# A nanobody against a Spirulina TIGR03792 family protein

The starting design is a nanobody that meets its target, a TIGR03792 family protein from Spirulina, mainly through the CDR2 and CDR3 loops. All structures and binding outcomes here are computed, not measured.

Target sequence: MINEWLRFRVNPELREKFIQLDQEIWDGAIATAPGYLGKEVWLGESPDEVVVIVHWESYPLWKSVPQDLVDATEAEFSAQMGAENYQLLEGRGYSIRKLPHN

Starting nanobody, numbered sequentially: QVQLQESGGGLEQPGGSLRLSCATSGVTSSSNDLGWYRQAPGKQRELVATFLSGGDTIYADFVEGRFTISRDNAKNTVYLQMNGLRPEDTAVYYCHAEEITKPGGRGDEYWGQGTQVTVSS

A model of the two together, with the target as the first chain:
Amino acid sequence: MINEWLRFRVNPELREKFIQLDQEIWDGAIATAPGYLGKEVWLGESPDEVVVIVHWESYPLWKSVPQDLVDATEAEFSAQMGAENYQLLEGRGYSIRKLPHN
Amino acid sequence: QVQLQESGGGLEQPGGSLRLSCATSGVTSSSNDLGWYRQAPGKQRELVATFLSGGDTIYADFVEGRFTISRDNAKNTVYLQMNGLRPEDTAVYYCHAEEITKPGGRGDEYWGQGTQVTVSS
Repeated sequence: MINEWLRFRVNPELREKFIQLDQEIWDGAIATAPGYLGKEVWLGESPDEVVVIVHWESYPLWKSVPQDLVDATEAEFSAQMGAENYQLLEGRGYSIRKLPHN
Repeated sequence: QVQLQESGGGLEQPGGSLRLSCATSGVTSSSNDLGWYRQAPGKQRELVATFLSGGDTIYADFVEGRFTISRDNAKNTVYLQMNGLRPEDTAVYYCHAEEITKPGGRGDEYWGQGTQVTVSS
């Protein structure tokens, strides 16, 4: 199981809008993708930081999401959010060694 | 600019070993997934092994402990040590780097030219 970890800087007045649009647009596009297991959104140290963590069953399934879907989804998100209001600072992949309780 | 160049392919007997090398430039371990894919005739490229940008390693199931990915950051080189070679390992092996830029799918990808590995039947 793999985490896709994305750290954003956002306009702090629009952080809740960022989170709402992420749910409506990005989750709407990828939640039915093979291997999608869920998403977490973490609030950072300051009001201008958001961390998005996507859980994937496997690295190949994560990487199999069609690129034209990804690109179109980002274009829609950017158009609604306003490109000047957020910036991806870094993205990383992490292996999961232990699953959370449930 | 990212550049990737493979070497070390060749012809080997079943059970033999090869070590592939990939010289890299413009790649950092904290910014990129970096690893190896292969493509057999008539098949799609498939993952062999990769370093994740988060620091861990992923191996495809078919590797079954026979291959080991390693790197030497001082030499900007990633290696694939292939042991216990089988005829089905015959393929072109590609060095691959990727930056994660969006949720899901592929980010920005870079490929080497490939190096042929042939394992006699």

The binder's CDR2 lies along the target strand around Gly93 and, with CDR1 and the framework, surrounds target Tyr59. CDR3 reaches between the strands bearing target Glu4 and Leu6 and the helices bearing Trp26, Trp62 and Asp71. Each variant modifies the binder and is compared with the working design, the best so far.

## 1. Positions 102 and 106

In CDR3, lysine 102 changes to tyrosine and arginine 106 to aspartate. The lysine forms a salt bridge with target Asp71, while the arginine rests against target Lys63.

The predicted effect is to reduce binding sharply. Tyr102 finds target Leu6, Phe8, Trp26, Val52 and Asp22, but the salt bridge is gone, and Asp106 leaves Lys63. Either loss could be responsible.

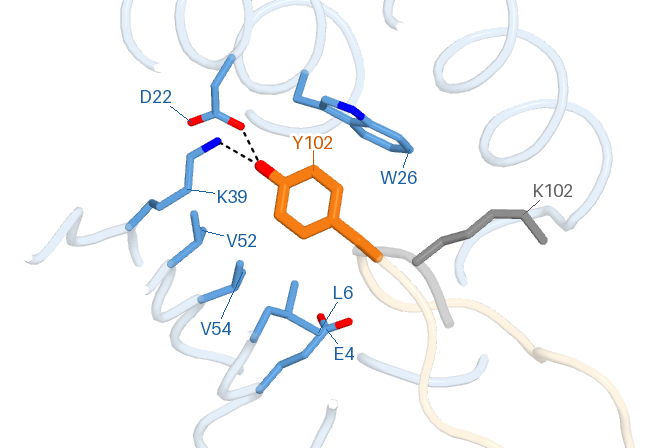
Lysine 102 to tyrosine near target Leu6, Asp22 and Trp26, with the old side chain gray, the new one orange and target residues blue. Only one of the repeated predictions is pictured each time, with dashes for its possible hydrogen bonds; the text counts only contacts that most of the models share.

## 2. Positions 100 and 105

Isoleucine 100 changes to valine and glycine 105 to histidine. The isoleucine contacts target Glu4, Trp62, Gly91 and Arg92, and the glycine makes a backbone hydrogen bond with Trp62.

In terms of predicted binding, this is a step backward. His105 reaches target Glu4, Trp26, Ile30 and Val54, but the shorter Val100 retains only Gly91, which may outweigh that gain.

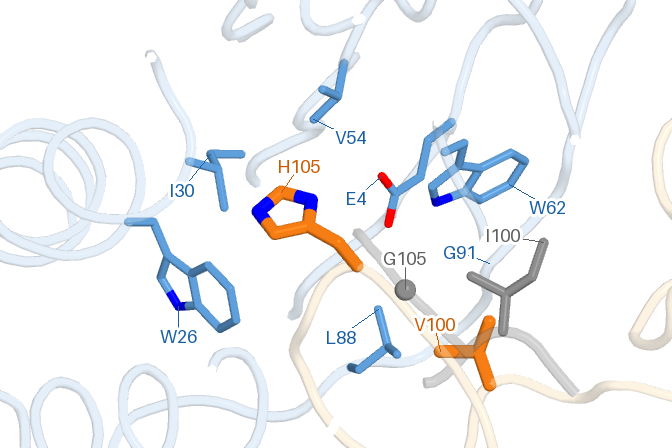
Isoleucine 100 to valine and glycine 105 to histidine, with target Glu4, Trp26 and Gly91.

## 3. Positions 104 and 105

Glycine 104 changes to tyrosine and glycine 105 to serine. Their backbones hydrogen-bond to target Glu4 and Trp62, respectively.

If tested, this variant is expected to come out ahead, and it becomes the working design. Tyr104 keeps the Glu4 bond, settles among target Trp26, Ile30, Val54 and Trp56, and hydrogen-bonds to Lys39. Ser105 bonds to target Gln67 and the Val65 backbone. Together they appear to fill a largely hydrophobic pocket and secure its polar rim.

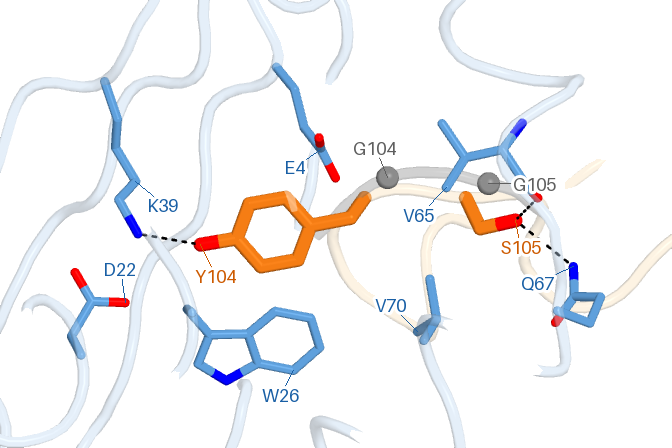
Glycine 104 to tyrosine and glycine 105 to serine, with target Trp26, Lys39, Val65 and Gln67.

## 4. Positions 100 and 105

Isoleucine 100, lying against target Trp62, Gly91 and Arg92, changes to tyrosine. Serine 105, bonded to target Val65 and Gln67, changes to histidine.

The computed consequence is preserved binding, so the working design stands. Tyr100 adds a hydrogen bond to target Lys63. His105 turns toward the pocket and bonds to target Glu4, while Tyr104 loses its hold on Glu4 and Ile30. Gains and losses seem to cancel.

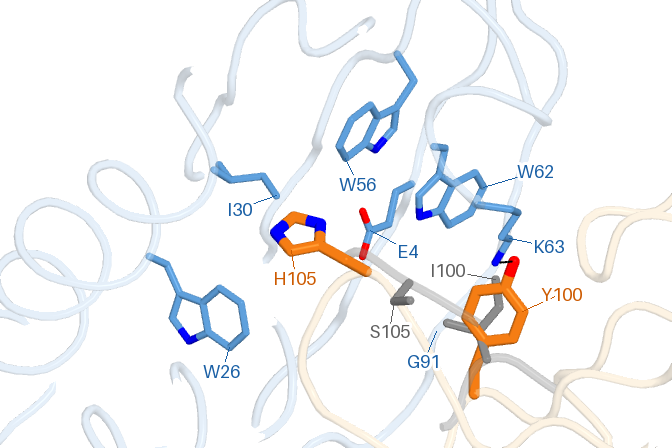
Serine 105 to histidine and isoleucine 100 to tyrosine, with target Glu4, Trp26 and Lys63.

## 5. Position 106

Arginine 106 changes to lysine. The arginine lies against target Lys63, and its backbone hydrogen-bonds to Gln67.

The bottom line is improved predicted binding, and Lys106 is carried forward. It keeps the same charge and the same partners, so the contacts do not explain the gain.

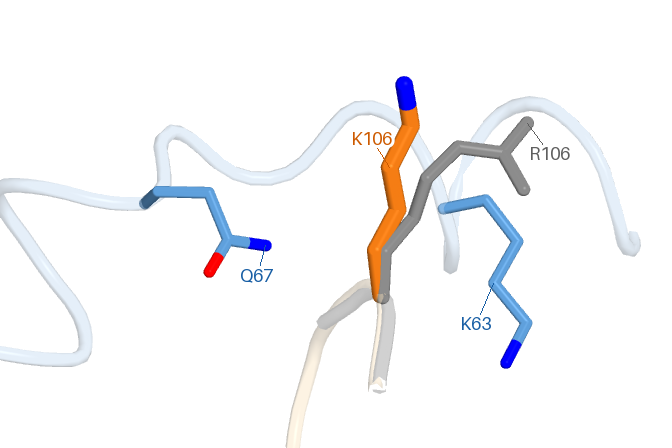
Arginine 106 to lysine beside target Lys63 and Gln67.

## 6. Positions 33 and 105

Aspartate 33 in CDR1, hydrogen-bonded to target Tyr59, changes to glutamine. Serine 105, bonded to target Val65 and Gln67, changes to isoleucine.

This variant is predicted to reduce binding greatly. Gln33 abandons Tyr59 for target Trp62. Ile105 gains hydrophobic contacts and backbone bonds but cannot make serine's side-chain bonds, and Tyr104 loses its link to target Glu4. The added packing probably fails to repay these polar losses.

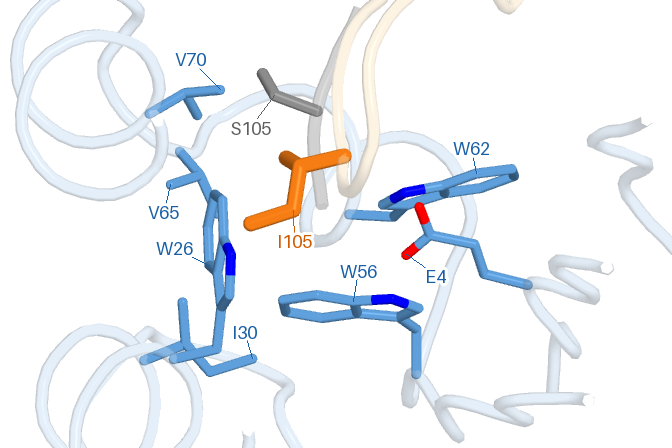
Serine 105 to isoleucine among target Trp26, Ile30, Val65 and Val70.

## 7. Positions 104 and 106

Tyrosine 104, which fills the pocket and bonds to target Lys39, changes to phenylalanine. Lysine 106, beside target Lys63 and Gln67, changes to tyrosine.

For modelled binding, this is a long step backward. Phe104, lacking the hydroxyl, stays in the pocket but loses target Lys39 and Trp56. Tyr106 gives up both the positive charge and the backbone bond to Gln67. Either change may carry the cost.

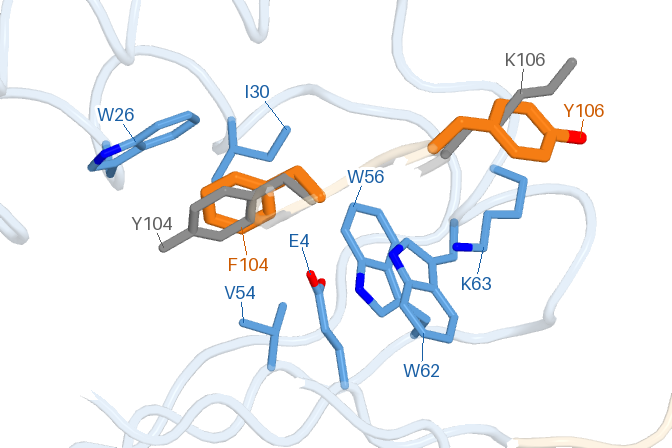
Tyrosine 104 to phenylalanine and lysine 106 to tyrosine, with target Trp26, Val54 and Lys63.

## 8. Position 104

Tyrosine 104 alone changes to isoleucine, replacing the ring that sits among target Trp26, Ile30, Lys39, Val54 and Trp56.

In a test, this variant is expected to fall far behind. Ile104 retains the hydrophobic neighbors and adds target Val65 and Val70, but loses Lys39, while binder Lys106 loses its bond to target Gln67. Hydrophobic contact alone seems insufficient: flat shape, polarity or both probably matter.

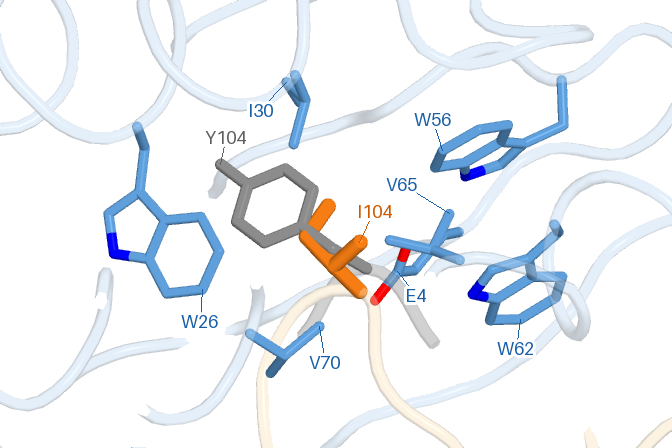
Tyrosine 104 to isoleucine among target Trp26, Ile30, Trp56 and Val65.

## 9. Positions 53 and 100

Serine 53 in CDR2, which touches target Arg92 and bonds to the Gly93 backbone, changes to leucine. Isoleucine 100, against target Trp62, Gly91 and Arg92, changes to glutamine.

The predicted consequence is strengthened binding, and both changes join the working design. Leu53 keeps only the Arg92 contact. Gln100 stays against Trp62 and Gly91 and hydrogen-bonds to target Glu4 and Lys63. An amide, both donor and acceptor, plausibly suits these oppositely charged neighbors, though its contribution is not isolated.

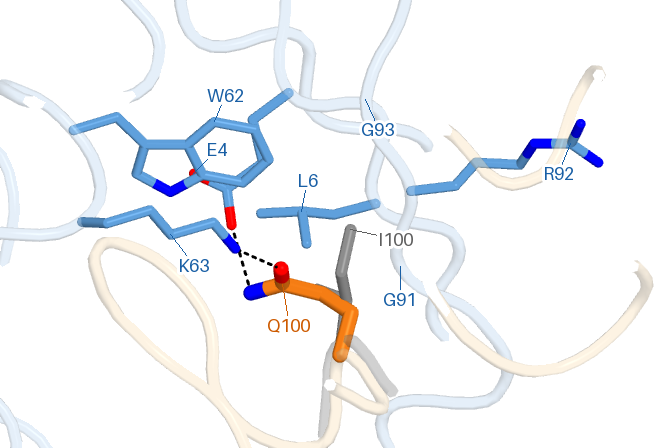
Isoleucine 100 to glutamine, with target Glu4, Trp62, Lys63 and Gly91.

## 10. Positions 104 and 106

Tyrosine 104, in the pocket by target Trp26 and Lys39, and lysine 106, beside target Lys63 and Gln67, both change to histidine.

On balance, predicted binding is essentially unaffected, and the working design stays. His104 lies against Trp26 and Ile30 and makes a side-chain bond to target Glu4, while His106 keeps the lysine's contacts. The Lys39 bond therefore looks replaceable when a polar ring finds another partner.

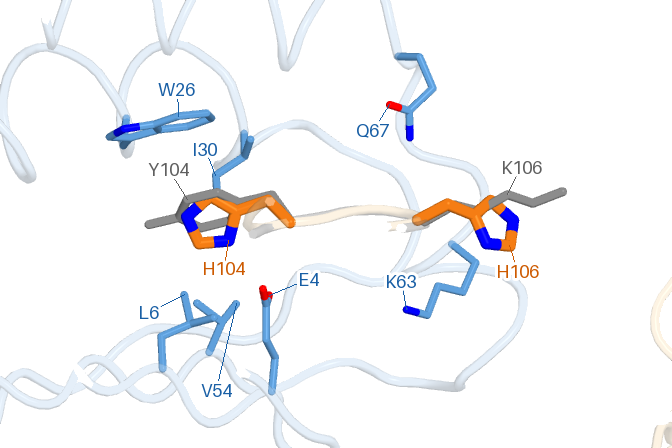
Tyrosine 104 and lysine 106 to histidine, with target Glu4, Trp26, Lys63 and Gln67.

## 11. Position 52

Leucine 52 in CDR2, nestled among target Ile2, Tyr59 and Tyr94, changes to alanine.

The modelled effect is to reduce binding severely. Ala52 only grazes target Gly93. Since this is the sole change, the leucine very likely serves as a hydrophobic anchor, spanning a gap that a methyl group cannot.

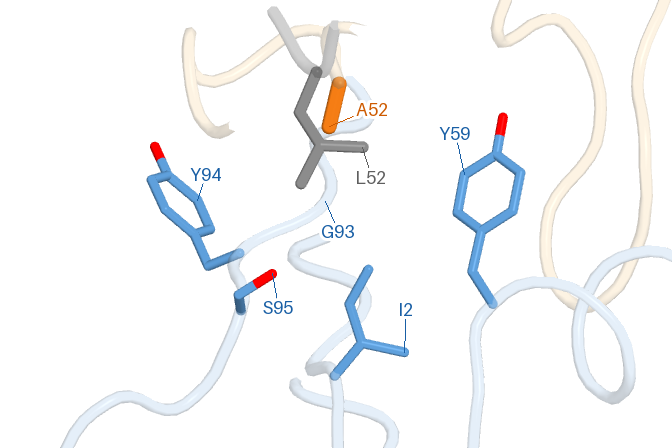
Leucine 52 to alanine, with target Ile2, Tyr59, Gly93 and Tyr94.

## 12. Position 102

Lysine 102, paired with target Asp71, changes to arginine.

In predicted binding, this is neither a gain nor a loss, and the lysine is retained. Arg102 preserves the salt bridge and adds contact with target Gln67 and Val70, while binder Ser105 loses its Gln67 bond. Either long, positive side chain appears to serve.

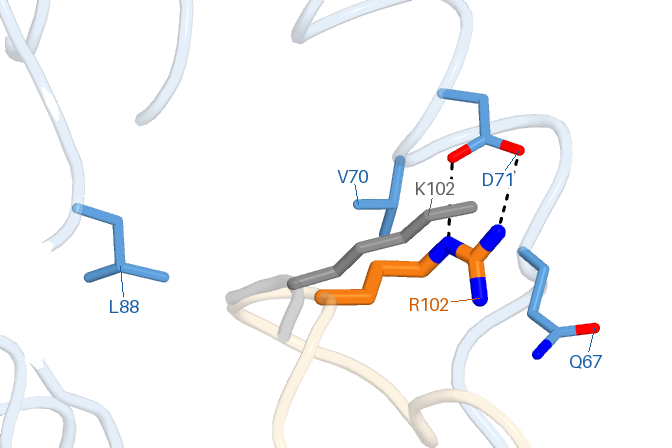
Lysine 102 to arginine beside target Gln67, Val70 and Asp71.

## 13. Positions 102 and 106

Lysine 102, the partner of target Asp71, changes to asparagine. Lysine 106, beside target Lys63 and Gln67, changes to methionine.

If tested, this variant should, by prediction, finish well behind. Asn102 makes little contact and no salt bridge. Met106 still touches Lys63 but loses the backbone bond to Gln67. The result fits a need for positive charge at 102, although position 106 may contribute.

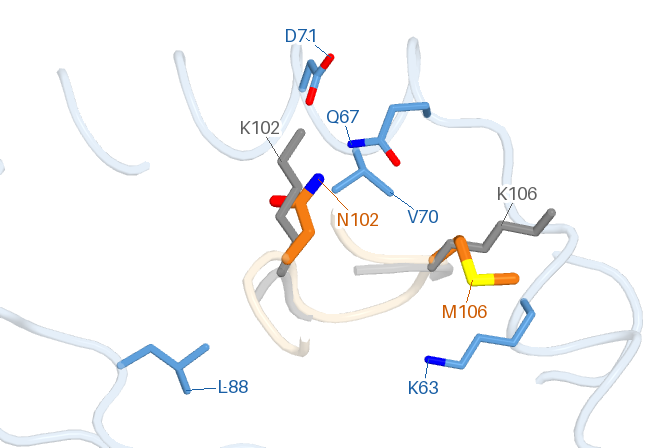
Lysine 102 to asparagine and lysine 106 to methionine, with target Lys63, Gln67 and Asp71.

## 14. Positions 54 and 106

Glycine 54 in CDR2, which only brushes target Arg92, changes to alanine. Lysine 106, against target Lys63 and bonded to Gln67, changes to glycine.

The computed consequence is much weaker binding. Ala54 gains contact with target Tyr94, but Gly106 scarcely reaches either former partner, and binder Ser105 loses its bond to target Val65. CDR3 may be loosened, though a cost from the alanine cannot be excluded.

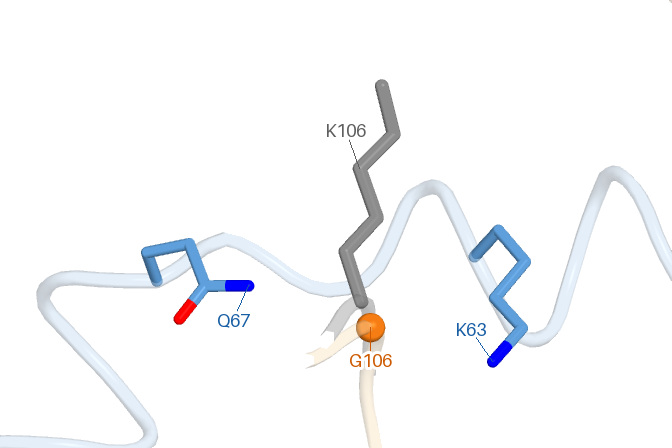
Lysine 106 to glycine near target Lys63 and Gln67.

## 15. Positions 53 and 105

Leucine 53, against target Arg92, changes back to serine. Serine 105, bonded to target Val65 and Gln67, changes back to glycine.

The bottom line is poorer predicted binding. Ser53 regains its bond to target Gly93, but Gly105 makes only a backbone bond to target Lys63, and binder Lys106 loses Gln67. At least one of Leu53 and Ser105 therefore seems useful.

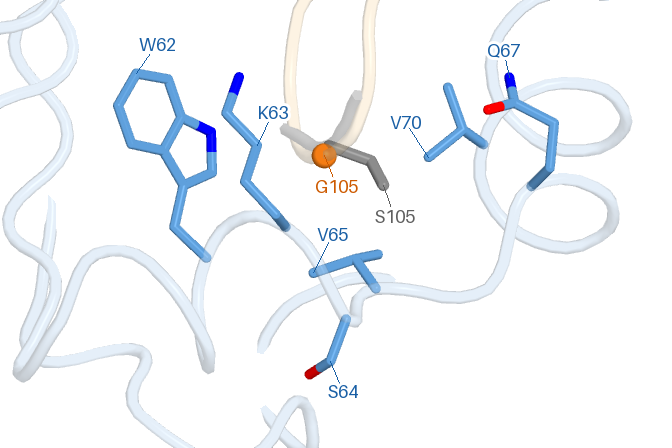
Serine 105 to glycine, with target Lys63, Val65 and Gln67.

## 16. Position 103

Proline 103, which rests on target Leu6, changes to serine.

This change is predicted to reduce binding substantially. Ser103 shifts to target Glu74, and three binder-to-target links disappear: Gln100 to Lys63, Lys102 to Asp71 and Tyr104 to Glu4. Proline's rigid ring probably holds the loop in the shape its neighbors need.

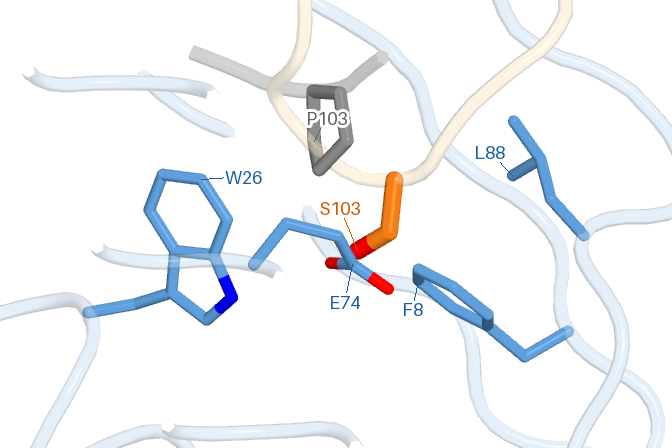
Proline 103 to serine, with the old binder overlaid on the new pose near target Phe8, Trp26, Glu74 and Leu88.

## What the target asks of a binder

The best design is variant 9, carrying Leu53, Gln100, Tyr104, Ser105 and Lys106. It is predicted to bind far better than the start, and its interface is modelled with confidence.

Final sequence: QVQLQESGGGLEQPGGSLRLSCATSGVTSSSNDLGWYRQAPGKQRELVATFLLGGDTIYADFVEGRFTISRDNAKNTVYLQMNGLRPEDTAVYYCHAEEQTKPYSKGDEYWGQGTQVTVSS

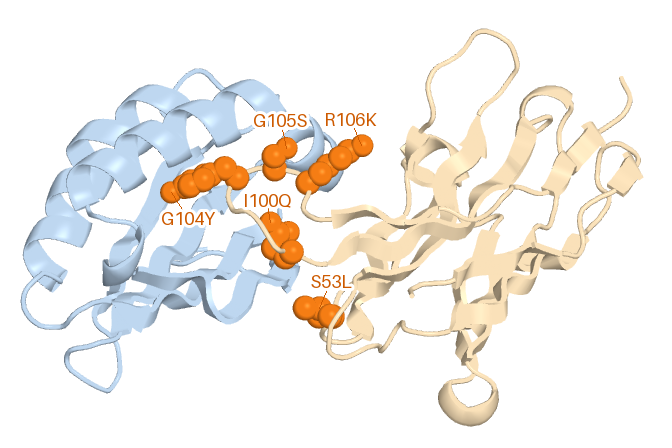
The final complex, with the target pale blue, the binder pale orange and side chains that differ from the start as orange spheres.

The predictions favor two anchors: a sizable hydrophobic side chain at binder position 52, against target Ile2, Tyr59 and Tyr94, and a polar aromatic ring at 104, tyrosine or possibly histidine, in the pocket by target Trp26 and Ile30. They also favor proline at 103 to shape the loop, and lysine or arginine at 102 facing target Asp71.

Support is less direct for glutamine at 100 between target Glu4 and Lys63, serine at 105 on the pocket's rim, leucine at 53 against target Arg92 and aspartate at 33 beside target Tyr59. At 106, lysine is preferred to arginine, and histidine appears tolerated.

The predictions argue against shrinking Leu52, giving up Pro103, removing the charge at 102, or trading the hydrogen bonds at 104 and 105 for purely hydrophobic bulk.